# Mutating a nanobody against an Hsp90 activator

The starting design was a 125-residue nanobody that sat with its CDR2 and CDR3 loops against a largely hydrophobic surface of the Hsp90 activator from Acidomonas methanolica. All structures and binding outcomes here came from computational prediction rather than measurement.

Target sequence: MHERSATILIKAPHTVVWDALTSPSQIERYFFGTKLTTDWLIDSPMTFRGDYQGKTYEDRGTVLTFDPPTGLSYSYWSSFSGTEDLPATRLIIRYVLERFLHELNR

Starting nanobody, numbered sequentially rather than by an antibody scheme: QVQLQESGGGLVQAGGSLRLSCAASGRTSDIPAVGWFRKAPGKEREFVAAINLILDIEYYADSVKGRFAFSRDNAKNTVYLQMNSLKPEDTAVYYCVASPFFFFGGSGGFPLVYWGQGTQVTVSS

Predicted structure:
């Protein structure tokens, strides 16, 4: 498996960042009105439904890890990828959040 | 840290073309998404275009589809937005943005991205 990762400092409260990653209403705001359906239970399906350029789409995922408020991961297949939805064509998306506290991180 | 520098703005007559550049420096090789937003006077910032660099999928606002196109130079860590058939309503300050989030695009309130300083595009009739 090939991995790519990025680490970025975000100047926002930890709860705002977590909400942006997990909240259906936030994803709807950030990604073309996409409606995420999930219960965030391990192994449960995720769907990302929306309209883009007049066409309805449904992207799919499966929750792999969910460890609020610090981490989550899921598999993801985009209907725009030009591939069939199979385990081998899915990406794994993983987020790890670290809060930096001076007194606690010494 | 990520720093973004836009260039390529200017004054052009309607029907003309401009190419915007967004050069990223610092730790940029693994950023999953880059996009453009624009702000016209009296209007809210609006989404123009985005590219998911992992899936190689391009997204365009309806108002620019068919007229604007991405290209990129990975050796220079630079993404370009070719803007053709420009109209007066394209007049705005254009901002390059970089996002650590896999899902990036759409309007409004995205406090979790890096923004460039903006480049003015003015299209005269």
């Amino acid at each position: 498996m090939h991995e790519r990762s990025a680490t970025i400092l975000i100047k926002a409260p930890h709860t705002v960042v977590w909400d942006a990653l997990t909240s259906p209403s936030q994803i709807e705001r950030y990604f073309f009105g996409t409606k995420l359906t999930t219960d965030w239970l391990i192994d449960s399906p995720m769907t990302f439904r929306g309209d883009y350029q007049g066409k309805t789409y449904e992207d799919r995922g499966t929750v792999l890890t969910f460890d609020p408020p610090t981490g989550l991961s899921y598999s993801y297949w985009s209907s725009f990828s030009g591939t069939e939805d199979l385990p081998a064509t899915r990406l794994i998306i993983r987020y790890v959040l670290e809060r930096f506290l001076h007194e606690l991180n010494r | 840290q990520v720093q973004l520098q836009e260039s390529g703005g200017g004054l052009v007559q309607a029907g003309g073309s401009l190419r915007l550049s967004c050069a990223a420096s610092g730790r940029t090789s693994d950023i999953p998404a880059v996009g453009w937003f624009r702000k016209a006077p009296g209007k809210e910032r609006e989404f123009v275009a985005a590219i998911n660099l992992i899936l190689d999928i391009e997204y365009y606002a309806d108002s620019v589809k068919g007229r604007f196109a991405f290209s990129r130079d990975n050796a220079k860590n630079t993404v370009y937005l070719q803007m053709n058939s420009l109209k007066p309503e394209d007049t705005a300050v254009y901002y390059c943005v970089a996002s650590p989030f896999f899902f990036f695009g759409g309007s409004g309130g995205f406090p979790l991205v890096y923004w460039g300083q903006g480049t003015q595009v003015t299209v005269s009739s």

CDR3 reached the target's helical residues Val17, Leu21 and Tyr30 and strand residues Tyr76, Ile93 and Tyr95. CDR2 covered the target's Phe31, Phe32, Tyr52, Phe80 and Leu91, while CDR1 formed a salt bridge with its Arg4. Each round mutated the best nanobody so far, called the reference, and was compared with it.

## Round 1: Gly105 to Gln

Gly105 in CDR3 grazed the target's Tyr30, Phe31 and Phe32. With glutamine, computed binding went down sharply. No reliable pose emerged, perhaps because this stretch needed glycine's small size or flexibility.

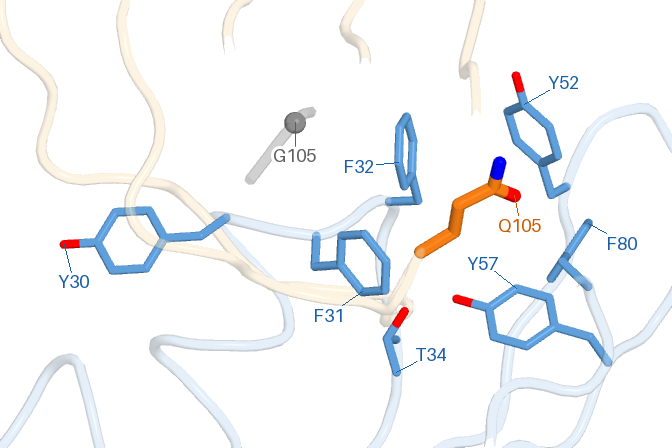
Gly105 to Gln on the reference pose near target Tyr30, Phe31 and Phe32, with the old side chain gray, the new orange and target residues blue. Each close-up shows one of several predicted models, with close polar atoms joined by dashes; the text goes by what most predictions agree on, which may be fewer bonds.

## Round 2: Gly109 to Leu

Gly109 in CDR3 made a backbone hydrogen bond to the target's Arg29. Computed binding went up, and this variant became the reference. Leucine lay against the target's Tyr30, which the binder's Phe110 had released, and the binder's Leu112 gained target Val16. Covering an aromatic ring with an aliphatic side chain plausibly outweighed the contacts lost.

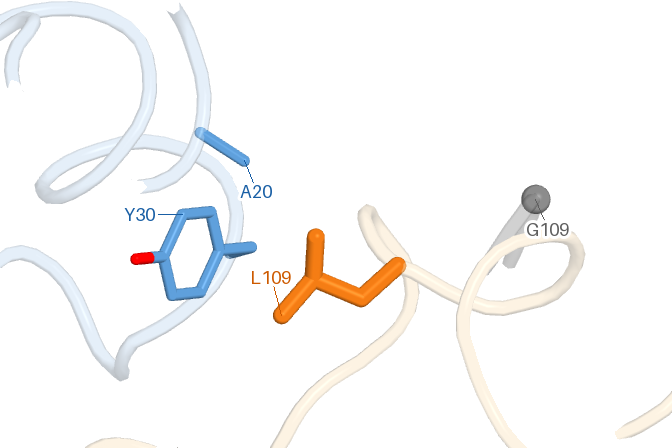
Gly109 to Leu in the new pose, beside target Ala20 and Tyr30.

## Round 3: Leu55 to Asn

Leu55 in CDR2 rested on the target's Leu91. Asparagine sent computed binding far down. The complex could not be placed with confidence, suggesting that a polar amide suited this nonpolar patch poorly.

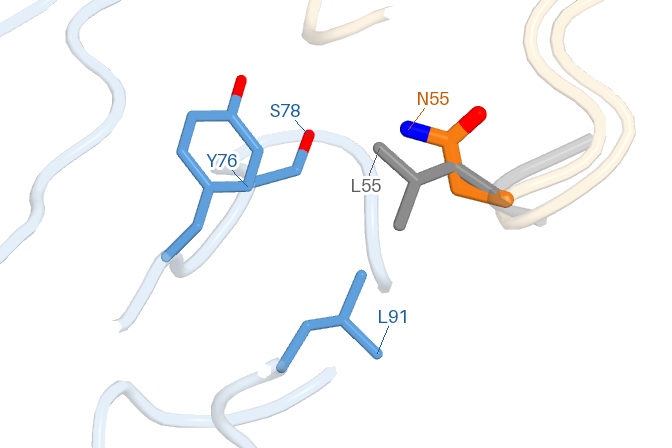
Leu55 to Asn on the reference pose, near target Tyr76, Ser78 and Leu91.

## Round 4: Gly108 to Ser

Gly108 in CDR3 brushed the target's Arg29 and Tyr30. Computed binding went up, and serine was carried forward. It only skimmed Arg29, but the binder's neighbouring Ser107 gained packing and a backbone hydrogen bond with target Tyr30. The benefit may have come through loop shape.

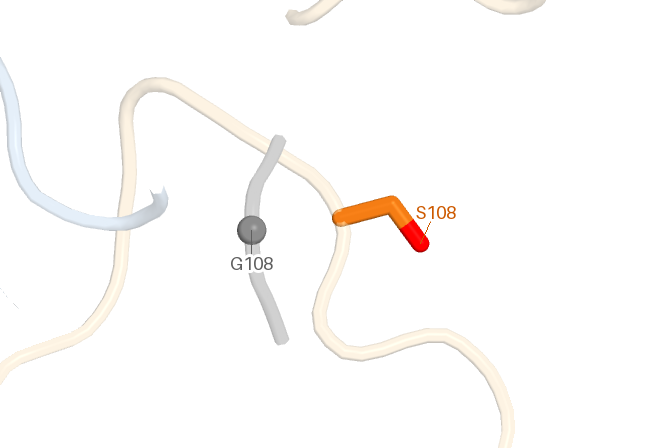
Gly108 to Ser in the new pose, with no target residue close enough to draw.

## Round 5: Ile57 to Arg and Glu58 to Ile

In CDR2, Ile57 leaned on the target's Phe80, and Glu58 lightly touched its Tyr52. Together the mutations took computed binding down. Arg57 lay against the target's Tyr52, Tyr57 and Phe80, formed a salt bridge with Asp59 and hydrogen-bonded to Ser78, while the backbone of Ile58 bonded to Tyr52. However, the binder's Ile54, Leu55 and Phe102 all left target Leu91, a possible cost.

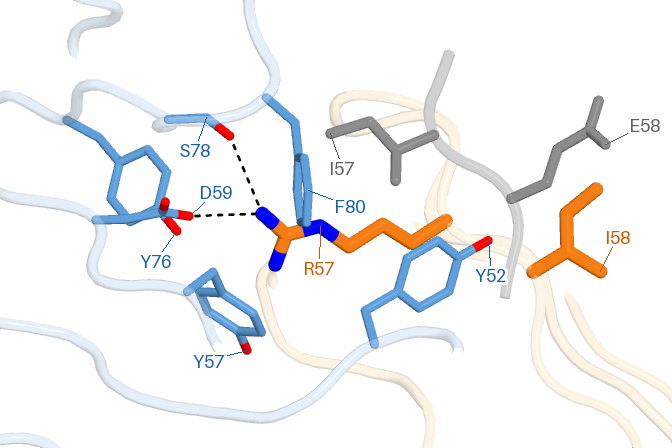
Ile57 to Arg and Glu58 to Ile, near target Tyr52, Asp59, Ser78 and Phe80.

## Round 6: Pro111 to Thr and Tyr114 to Gly

In CDR3, Pro111 skimmed the target's Ile10, Lys11 and Ala12, while Tyr114 packed against its Ile8 and hydrogen-bonded to the Leu9 backbone. Computed binding went down steeply. Neither replacement kept a steady contact, and the binder's Ser107 let go of target Tyr30, although new backbone bonds formed elsewhere. Losing the aromatic ring, the rigid proline or both could have been responsible.

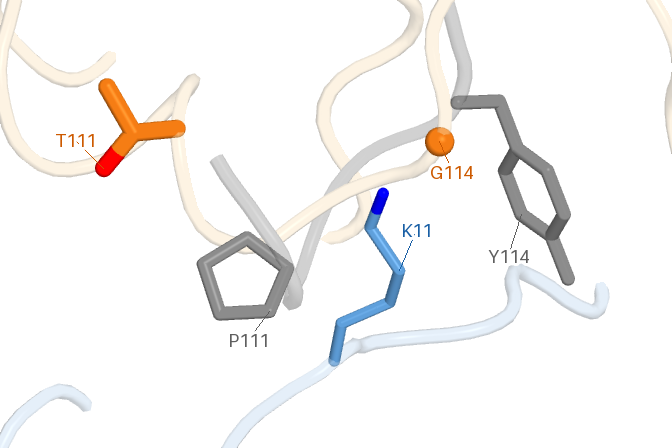
Pro111 to Thr and Tyr114 to Gly in the new pose, with target Lys11.

## Round 7: Ile57 to Arg

Ile57, which touched the target's Phe80, was now mutated alone. Computed binding went down, so the reference stood. Arginine made the same contacts as in round 5, while the binder's Ile54 and Leu55 lost target Leu91 and its Tyr59 lost target Phe31. An attractive salt bridge was apparently insufficient in this setting.

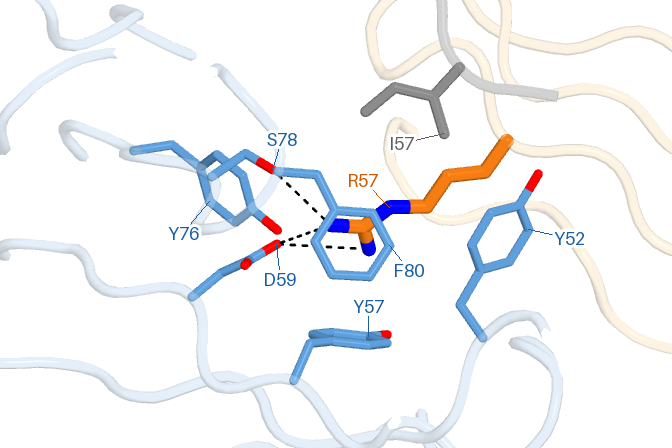
Ile57 to Arg among target Tyr52, Tyr57, Asp59, Ser78 and Phe80.

## Round 8: Ile57 to Arg and Phe103 to Gly

Ile57 sat on the target's Phe80, and Phe103 in CDR3 sat against its Phe31, Phe48 and Tyr76. With both replaced, computed binding went up, making this the reference. Arg57 again engaged the target's Asp59 and Ser78, while Gly103 only grazed its Tyr30 and Phe32. The binder's Leu55 left target Leu91 for Phe31 and Tyr76, and its Ala50 gained target Phe32.

Only Gly103 distinguished this variant from round 7, so removing the ring helped when Arg57 was present, perhaps by making room for CDR2. Gly103 was never tested without the arginine.

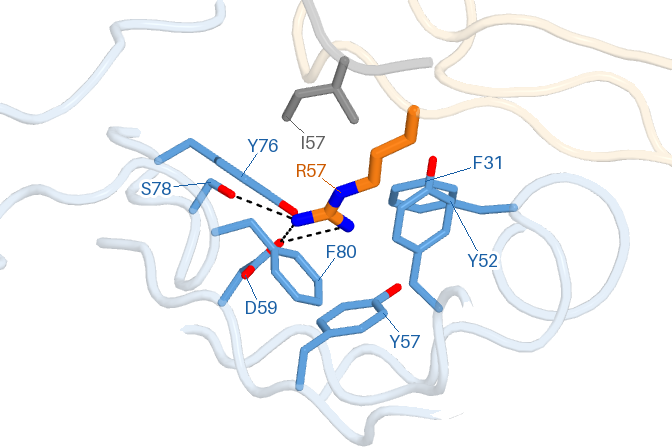
Ile57 to Arg near target Phe31, Tyr52, Asp59, Ser78 and Phe80.

## Round 9: Phe101 to Leu and Phe104 to Leu

In CDR3, Phe101 nestled against the target's Ala20, Leu21 and Tyr30, and Phe104 shared a backbone hydrogen bond with that tyrosine. Computed binding went down. Both leucines preserved those contacts, but the binder's Ala50 lost target Phe32 and its Leu112 lost target Ile10. Smaller side chains may have filled the surface less well, though neither mutation was isolated.

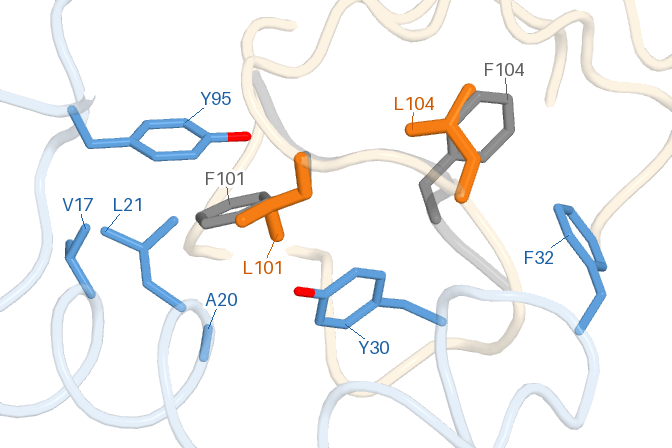
Phe101 to Leu and Phe104 to Leu, near target Ala20, Leu21 and Tyr30.

## Round 10: Leu55 to Asn and Gly105 to Gln

Leu55 now lay on the target's Phe31 and Tyr76, and Gly105 bonded backbone to backbone with its Tyr30. The pair drove computed binding far down. No dependable pose was found, echoing each mutation's earlier result.

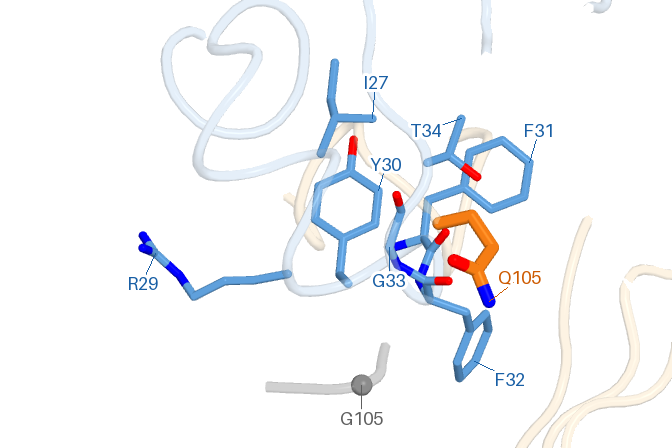
Gly105 to Gln on the reference pose, near target Arg29, Tyr30, Phe31 and Phe32.

## Round 11: Gly105 to Gln

Gly105, with its backbone bond to the target's Tyr30, was mutated by itself. Computed binding went down by a wide margin. Glutamine lost that bond and merely brushed the target's Arg29, Tyr30 and Phe32, while the binder's Leu55 lost target Phe31. The added side chain probably hindered the backbone's close approach.

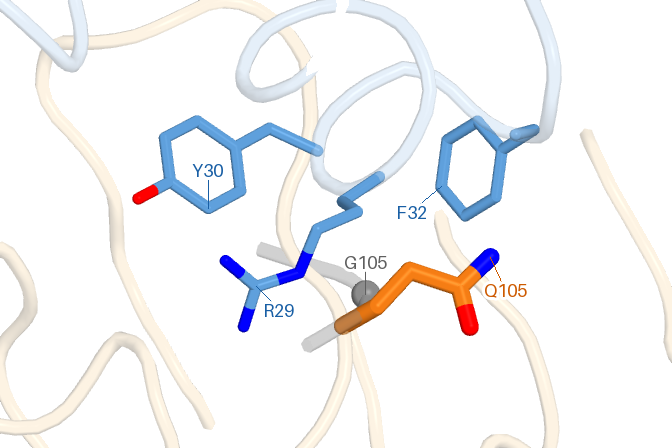
Gly105 to Gln beside target Arg29, Tyr30 and Phe32.

## Round 12: Leu55 to Asn and Phe101 to Leu

Leu55 contacted the target's Phe31 and Tyr76, and Phe101 its Ala20, Leu21 and Tyr30. Computed binding went down heavily, and no trustworthy pose remained. Asn55 alone had done as much in round 3, so little could be inferred about Leu101.

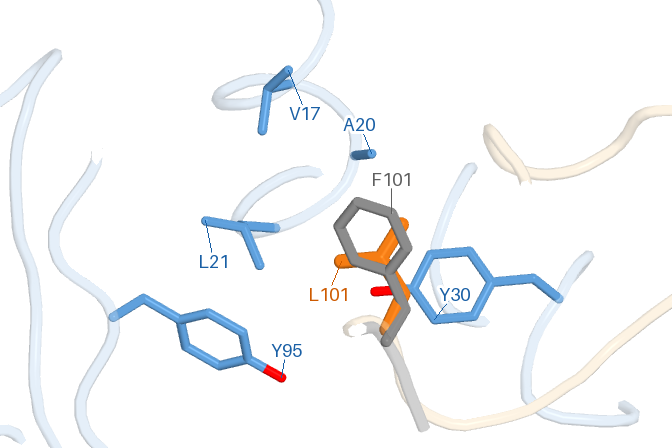
Phe101 to Leu on the reference pose, near target Ala20, Leu21 and Tyr30.

## Round 13: Asp30 to Ser

Asp30 in CDR1 rested against the target's Ala6. Computed binding stayed about level, and the reference was kept. Serine made only faint contact with Ala6. The starting salt bridge to target Arg4 was already absent, which may explain why the charge was dispensable.

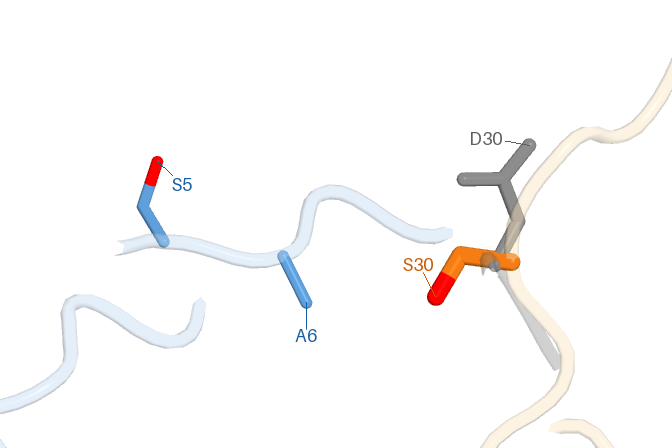
Asp30 to Ser beside target Ser5 and Ala6.

## Round 14: Asp30 to Thr and Phe104 to Asp

Asp30 touched the target's Ala6, and the backbone of Phe104 bonded to its Tyr30. Here computed binding went far down. The pose shifted: Thr30 met target Arg4, Asp104 lost the Tyr30 bond, and the binder's Pro100 lost its backbone bond to target Tyr95. Since position 30 had tolerated serine, a charge beside the aromatic patch was the likelier cause, though this was not tested separately.

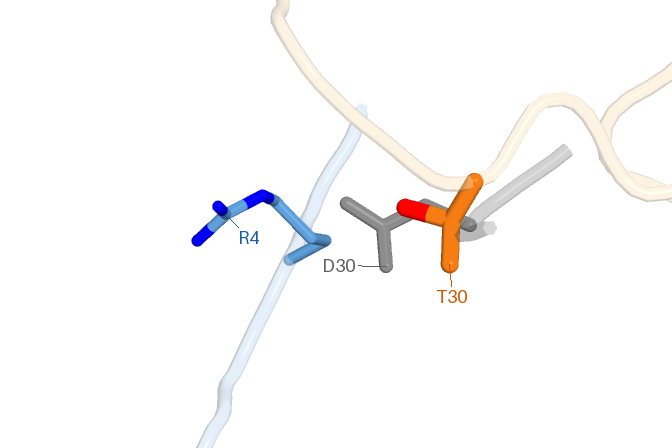
Asp30 to Thr in the new pose, beside target Arg4.

## Round 15: Leu55 to Asn

Leu55, lying against the target's Phe31 and Tyr76, was the only residue mutated. Computed binding went down sharply, again without a credible pose. Whether it faced target Leu91 or these rings, the position appeared to need a hydrophobic side chain.

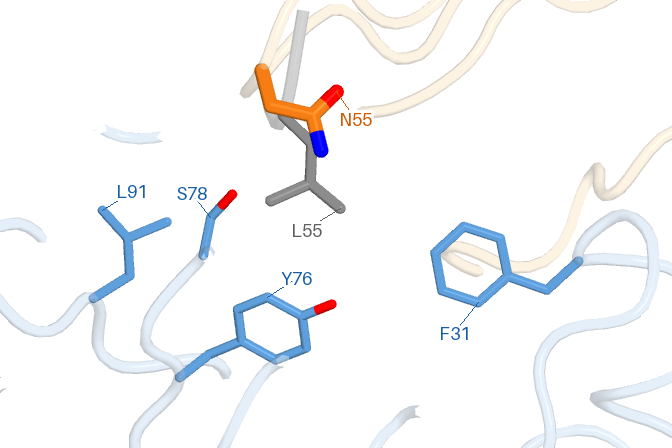
Leu55 to Asn on the reference pose, near target Phe31, Tyr76 and Leu91.

## Round 16: Arg57 to Asp

Arg57 packed against the target's Tyr52 and Phe80, paired with its Asp59 and hydrogen-bonded to its Ser78. Reversing the charge took computed binding a long way down. Aspartate kept only Tyr52, and the binder's Leu55 lost target Phe31. The short acid probably lacked the reach and was repelled by Asp59.

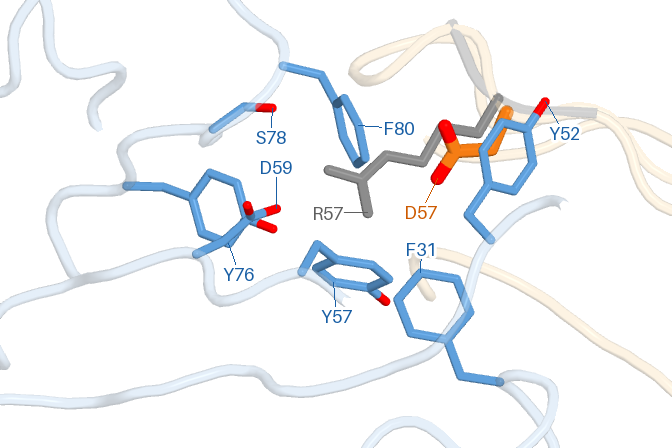
Arg57 to Asp near target Tyr52, Asp59, Ser78 and Phe80.

## The resulting design and what the target wants

The best design came from round 8 and carried Ile57 to Arg, Phe103 to Gly, Gly108 to Ser and Gly109 to Leu. Its computed binding was far above the starting design's, and its interface was predicted with confidence.

Final nanobody: QVQLQESGGGLVQAGGSLRLSCAASGRTSDIPAVGWFRKAPGKEREFVAAINLILDREYYADSVKGRFAFSRDNAKNTVYLQMNSLKPEDTAVYYCVASPFFGFGGSSLFPLVYWGQGTQVTVSS

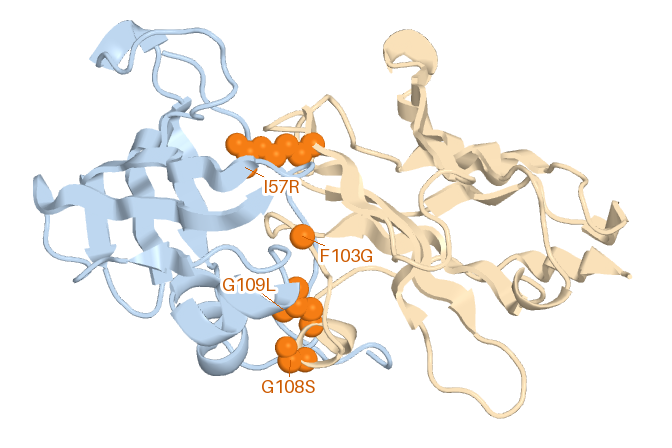
The final complex, with the target pale blue, the binder pale orange and side chains that differ from the start as orange spheres.

The predictions favored close coverage of the target's Tyr30, Phe31 and Phe32. The binder's Leu109 and Phe101 packed against Tyr30, and the backbones of Phe104 and Gly105 hydrogen-bonded to it. Nearby, the binder's Ser108 bonded to target Gln26 in the final model. In CDR2, hydrophobic Leu55 covered target Phe31 and Tyr76, while long, positive Arg57 reached target Asp59 and Ser78, a choice favored only alongside the small Gly103. The binder's Asp30 tolerated serine.

The predictions argued against Asn55, Gln105 and Asp57 in the binder. Less specifically, because the mutations came in pairs, they disfavored shrinking Phe101 and Phe104, placing an acid at 104, and replacing Pro111 and Tyr114. Overall, they favored nonpolar side chains on the aromatic patch, room for the backbone to approach Tyr30, and a positive charge facing Asp59 where the neighbouring loop could accommodate it.